User: Which surface of the target does this minibinder cover? The target is immunity protein 26 of a polymorphic toxin system.

Target sequence: MTKTTKLKEGEIYAIPLFLSEVPSLKRILKKEFENRGKEFAFCRIIADKQGGGYFIEVFDLIGDLNQSMESIISANRLFEPIAISGLAMIKNRWRKLYTQDFYDKEKDSKYSEIKLVLGTNDDLKLFQNGKETPISEIEATKYEFWKIWGSSQLEKRIIEELNKH

Starting binder: SELERKVRQFVKDWLAENPDYKSSFDVTVKLLNAEFAEENGIQDPDIFKRSYRIAKRALIELKAQ

Model: It covers a surface made mostly of loops, including the target's glycine-rich stretch from Gln50 to Gly53 and the segment from Trp146 to Ser151, along with Leu25, Ser85, Leu87 and Leu118. The binder's second helix supplies most of the contacts, helped by the loop before it. All structures and changes in binding described here are computed predictions, not measurements.

User: Does proline in place of the binder's Arg53 weaken or strengthen its grip?

Model: It weakens the predicted grip. Neither residue makes steady contact with the target from this spot in the third helix, yet the binder's Asp26 loses its hydrogen bond to target Gly119, and its Leu31 comes away from target Gly52. Proline interrupts helical hydrogen bonding, so a distortion may spread to the interface.

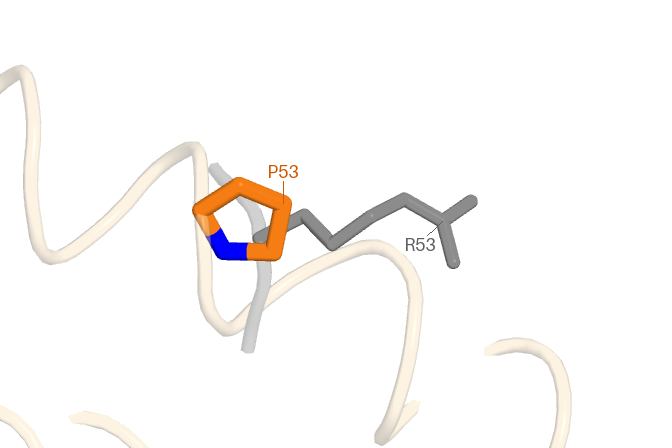
Proline in place of Arg53, with the old side chain gray and the new one orange; target residues, blue in close-ups, are too distant to appear here. Dashes in these pictures mark polar contacts in a single prediction; some don't hold up in repeat predictions, and the text doesn't count them.

User: Does the variant with serine in place of Trp14 and tyrosine in place of Ala16 bind more tightly than the starting design?

Model: No, predicted binding is far weaker, and no reliable bound arrangement emerges. In the first helix, Trp14 rests against target Gly51, while Ala16 has no steady contact. Losing the large ring is a plausible cause, but the effects of the two replacements cannot be separated.

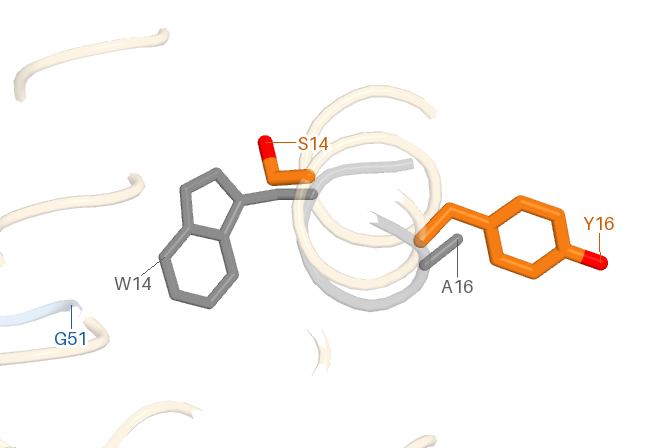
Serine in place of Trp14 and tyrosine in place of Ala16, with target Gly51.

User: True or false: glutamine in place of Lys30, with glutamate in place of Arg50, would favor binding.

Model: False; the pair is predicted to disfavor it. Lys30, in the second helix, grazes target Gly119, Trp146 and Ile148, whereas glutamine grazes Trp146, Lys147 and Ile148. Binder position 50 has no steady contact either way, and Asp26 loses its bond to the target. Both replacements make the binder more negative, but neither can be singled out.

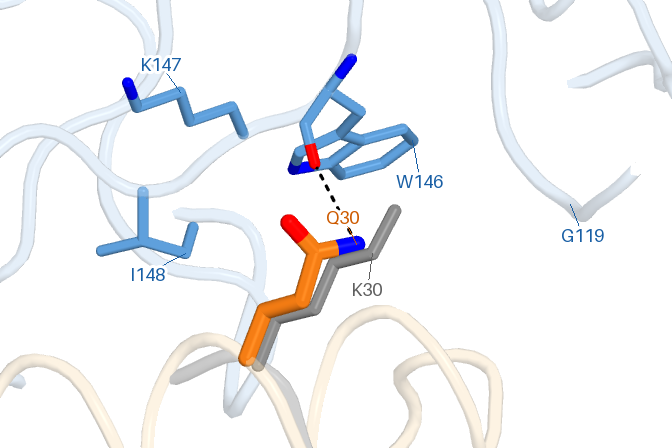
Glutamine in place of Lys30, with target Gly119, Trp146, Lys147 and Ile148.

User: Does isoleucine in place of Lys30, on its own, loosen or tighten the grip?

Model: It loosens the modelled grip greatly, leaving the binder without a dependable placement. Lysine's light contacts hardly explain so large an effect. Perhaps its flexible, charged chain suits this part of the helix better than a stiff, branched one.

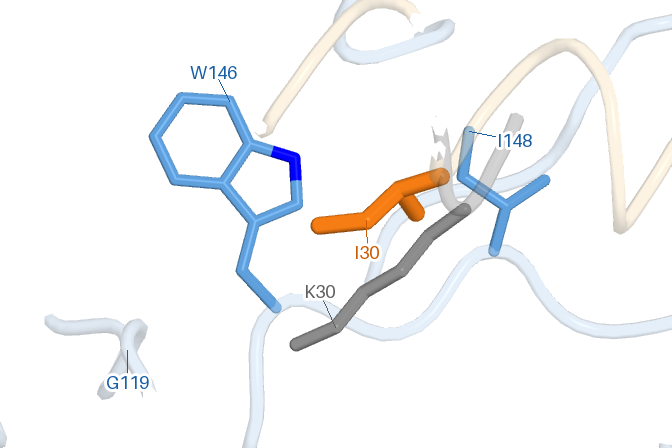
Isoleucine in place of Lys30, with target Gly119, Trp146 and Ile148.

User: Is binding tighter with tryptophan in place of Asn18?

Model: No, it is predicted to be weaker. This loop asparagine only brushes target Lys3, while tryptophan lies against target Lys6, and binder Ser23 gains hydrogen bonds to the backbone of target Gly51 and Gly52. However, the binder's Asp26, Val27 and Glu38 lose contact with target Gly119, Leu118 and Leu87, respectively. The ring may shift the binder at the second helix's expense.

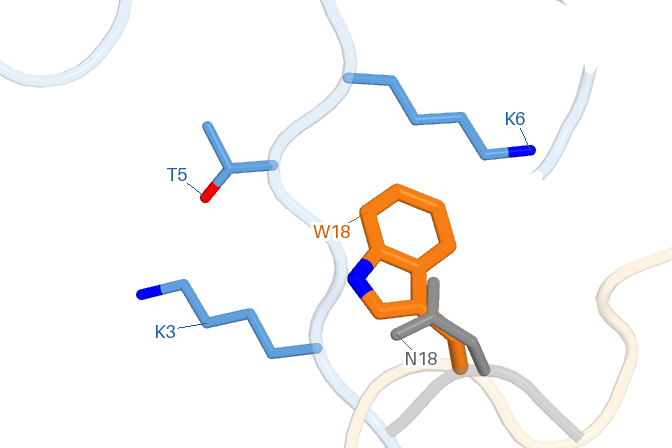
Tryptophan in place of Asn18, with target Lys3, Thr5 and Lys6.

User: True or false: arginine in place of Ala34 would favor binding.

Model: False; it strongly disfavors binding in the prediction, and no trustworthy complex results. Ala34 sits in the second helix with its methyl group against target Ile148. A long, charged arginine probably cannot fit where the proteins approach so closely.

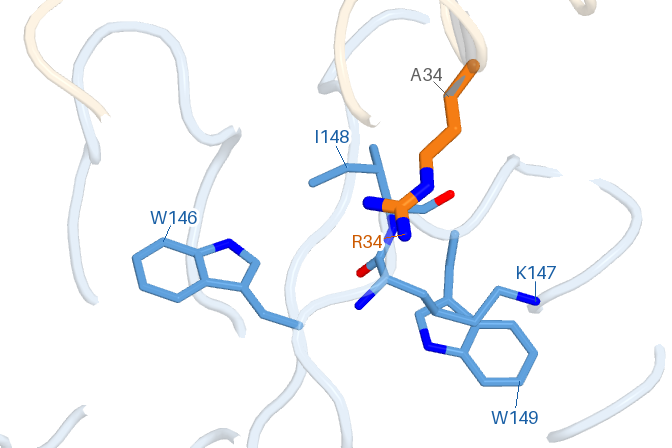
Arginine in place of Ala34, laid onto the earlier design's pose, with target Trp146 through Trp149.

User: Does asparagine in place of Glu35 weaken or strengthen the hold?

Model: It weakens the computed hold. Glu35 leans from the second helix onto target Ser85 and Leu87, but asparagine scarcely reaches them, and binder Leu31 loses contact with target Gly52. Asparagine is one carbon shorter, which suggests that reach matters here.

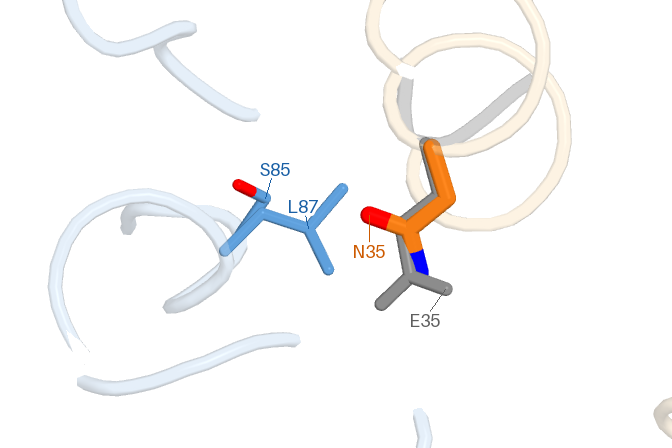
Asparagine in place of Glu35, with target Ser85 and Leu87.

User: Does the variant with glycine in place of Asn18 bind more tightly?

Model: No, it is expected to bind far more weakly, and its position on the target is uncertain. Asparagine's faint contact with target Lys3 does not account for that. Glycine may make the binder's loop too flexible to hold its shape.

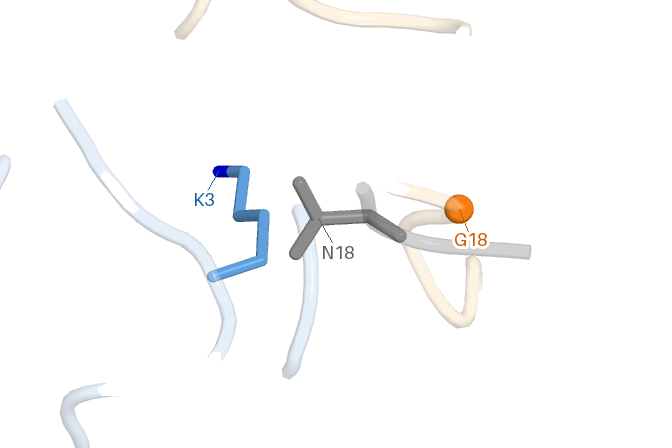
Glycine in place of Asn18, with target Lys3.

User: True or false: threonine in place of the binder's Ser24 would favor binding.

Model: False; predicted binding falls. This loop serine lightly touches target Leu118 and Glu132, and threonine keeps only the touch on Glu132. Binder Asp26 also loses its hydrogen bond, so the added methyl group may nudge the loop out of position.

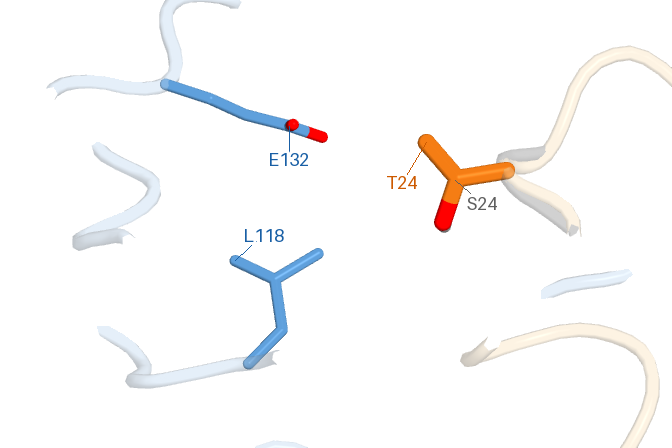
Threonine in place of binder Ser24, with target Leu118 and Glu132.

User: What does alanine in place of Asp26 do to the grip?

Model: It weakens the predicted grip. Asp26, early in the second helix, hydrogen-bonds to the backbone of target Gly119, whereas alanine makes no lasting contact. A new contact between binder Glu39 and target Leu25 apparently does not compensate.

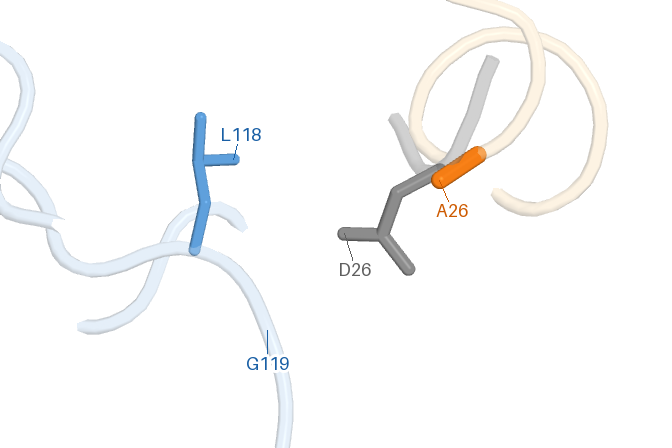
Alanine in place of Asp26, with target Leu118 and Gly119.

User: Does the variant with threonine in place of Ala34 bind more tightly than the starting design?

Model: Yes, it is predicted to bind more tightly and becomes the best design so far. Threonine keeps the packing against target Ile148 and adds a hydrogen bond to that residue's backbone, while binder Glu39 meets target Leu25. Unlike arginine, it seems small enough to fit, and it brings a hydroxyl group that alanine lacks.

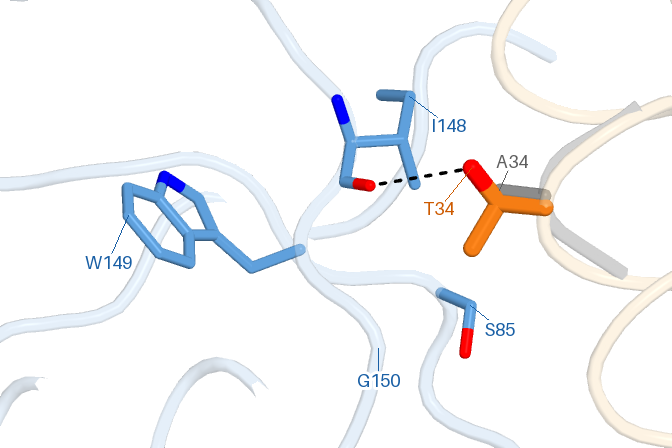
Threonine in place of Ala34, with target Ser85, Ile148, Trp149 and Gly150.

User: True or false: relative to the best design so far, glutamine in place of Glu38 would favor binding.

Model: False; computed binding drops sharply, with no convincing docked arrangement. From the second helix, Glu38 nestles against the target's Ser24, Leu25, Leu87 and Gly150, and hydrogen-bonds to Ser85 and to both the side chain and backbone of Ser151. Glutamine is similar in size, so this site probably needs the charged carboxylate, whose oxygens both accept hydrogen bonds.

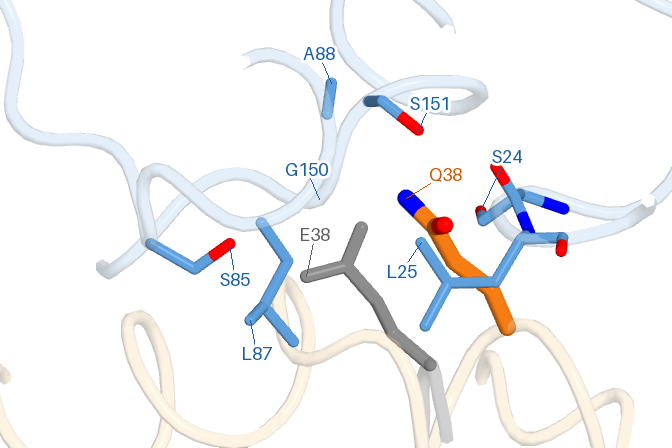
Glutamine in place of Glu38, laid onto the earlier design's pose, with target residues including Leu25, Ser85, Leu87 and Ser151.

User: Does aspartate in place of Val27 weaken or strengthen the grip?

Model: It greatly weakens the modelled grip, and the binder finds no reliable position. Val27, in the second helix, fits against target Gly52, Leu118 and Trp146. Burying a charge in that largely nonpolar patch would likely strip away its water without offering a partner.

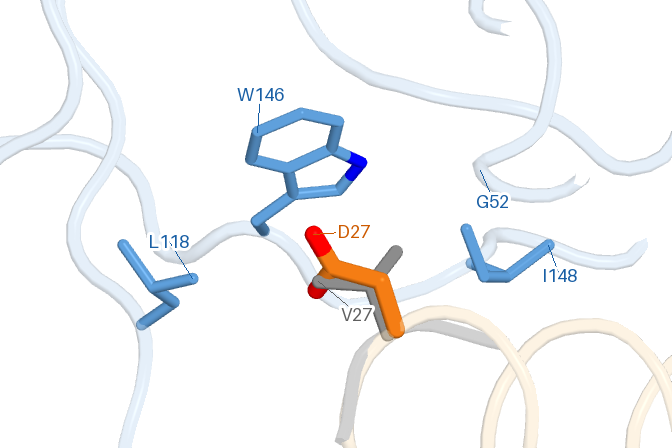
Aspartate in place of Val27, laid onto the earlier design's pose, with target Gly52, Leu118, Trp146 and Ile148.

User: Does glutamine in place of Glu35 give tighter binding than the best design so far?

Model: Yes, predicted binding is tighter, and the replacement is carried forward with Thr34. Glutamine keeps glutamate's contact with target Leu87 and adds a hydrogen bond to the backbone of target Ser85. It has the reach that asparagine lacks and, unlike glutamate, can donate a hydrogen bond, which may explain the gain.

Elsewhere, binder Glu39 trades target Leu25 for a salt bridge with target Lys91, and binder Gln43 meets target Pro23. The binder's Val27 and Glu38 lose touch with target Leu118 and Ser24, respectively.

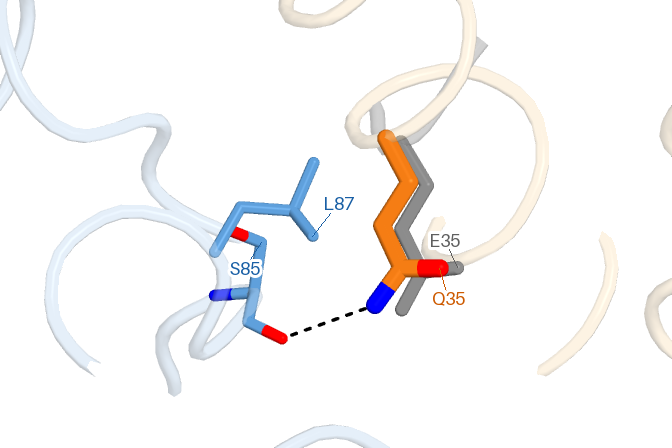
Glutamine in place of Glu35, with target Ser85 and Leu87.

User: True or false: leucine in place of Asp20 would favor binding.

Model: False; it is predicted to disfavor binding heavily, leaving no credible complex. Asp20 has no steady contact with the target, so the interface offers no explanation. Aspartate often stabilizes turns and may do so in this binder loop.

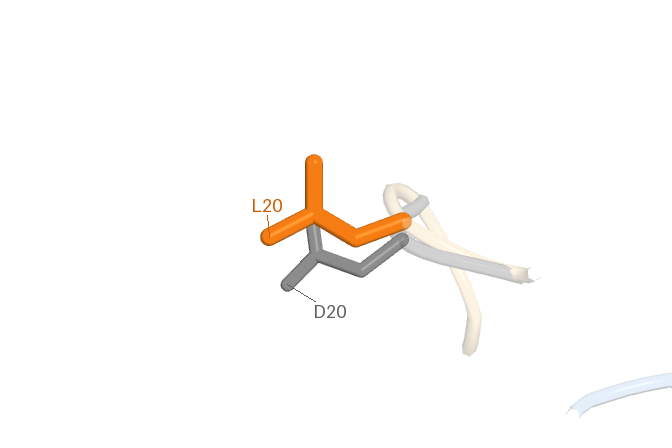
Leucine in place of Asp20, laid onto the earlier design's pose, with no target residue near enough to draw.

User: Do alanine in place of Ser23 and proline in place of Ser24 loosen or tighten the binder's hold?

Model: Together they tighten the predicted hold, and both are kept. Ala23 stays against target Gly51, though it lacks serine's backbone hydrogen bond with target Gln50. Pro24 settles onto target Leu118 and Trp146, where serine only skims Leu118. Its ring may add nonpolar contact and stiffen the loop, but neither replacement can be credited alone.

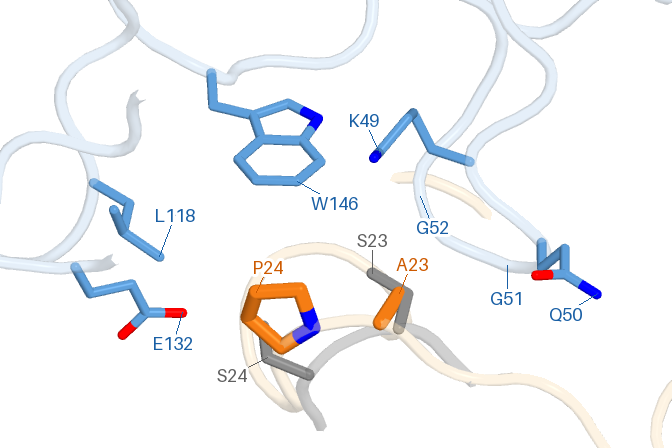
Alanine in place of Ser23 and proline in place of Ser24 in the binder, with target residues including Gln50, Gly51, Leu118 and Trp146.

User: Does the variant with alanine in place of Thr28 bind more tightly than the best design so far?

Model: No, computed binding is essentially unchanged, so Thr28 stays. This second-helix threonine hydrogen-bonds to the backbone of target Gly51, which alanine merely brushes. The loss may be offset at target Gln50, where binder Lys22 gains packing and binder Ala23 gains a backbone hydrogen bond.

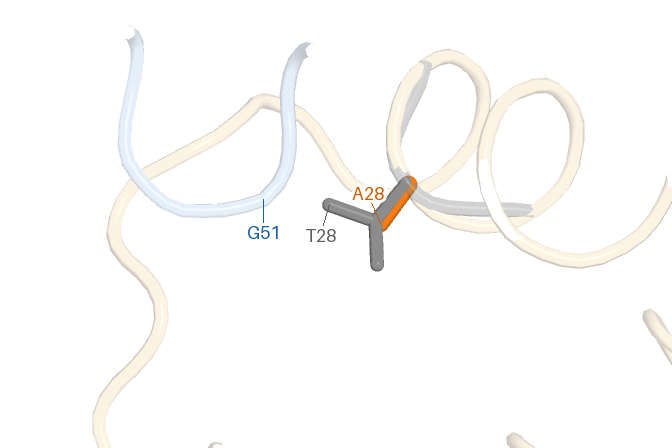
Alanine in place of Thr28, with target Gly51.

User: Which design is best overall?

Model: The one carrying Ala23, Pro24, Thr34 and Gln35. It is predicted to bind far better than the start, and its interface is modelled with confidence.

Final binder: SELERKVRQFVKDWLAENPDYKAPFDVTVKLLNTQFAEENGIQDPDIFKRSYRIAKRALIELKAQ

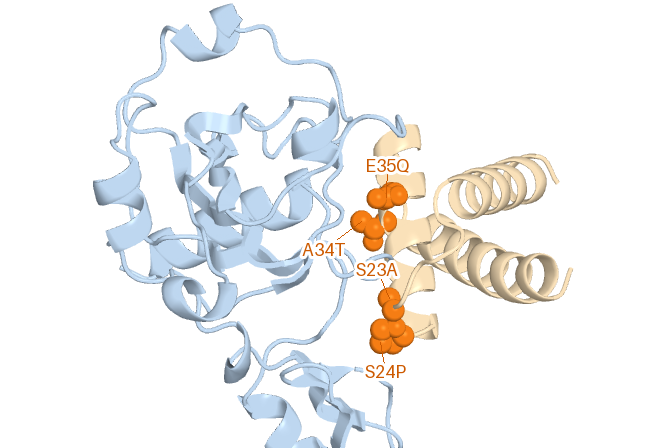
The whole final complex, with the target pale blue, the binder pale orange and the side chains that differ from the start as orange spheres.

User: What does this target want from a binder?

Model: The predictions favor a helix that combines nonpolar packing with hydrogen bonds to the target's backbone. On the binder, that means a nonpolar Val27 against target Gly52 and Trp146, a compact, hydroxyl-bearing Thr34 at target Ile148, a long amide, Gln35, reaching target Ser85, and a carboxylate, Glu38, engaging target Ser85 and Ser151. The binder's Trp14 and Leu31 cover the target's glycine-rich loop, although neither is replaced on its own. In the binder's loop, Ala23 and Pro24 are favored as a pair.

Not every hydrogen bond counts equally. The one from binder Thr28 appears dispensable. Asp26 is favored over alanine in the starting binder, yet its bond is not among the final contacts.

The predictions argue against a negative charge at binder position 27, a long, charged side chain at 34, a shorter one at 35 and a neutral amide at 38. They also favor keeping the binder's Asn18, Asp20 and Lys30 and avoiding proline at 53, since residues with little or no target contact may still hold the binding surface in shape.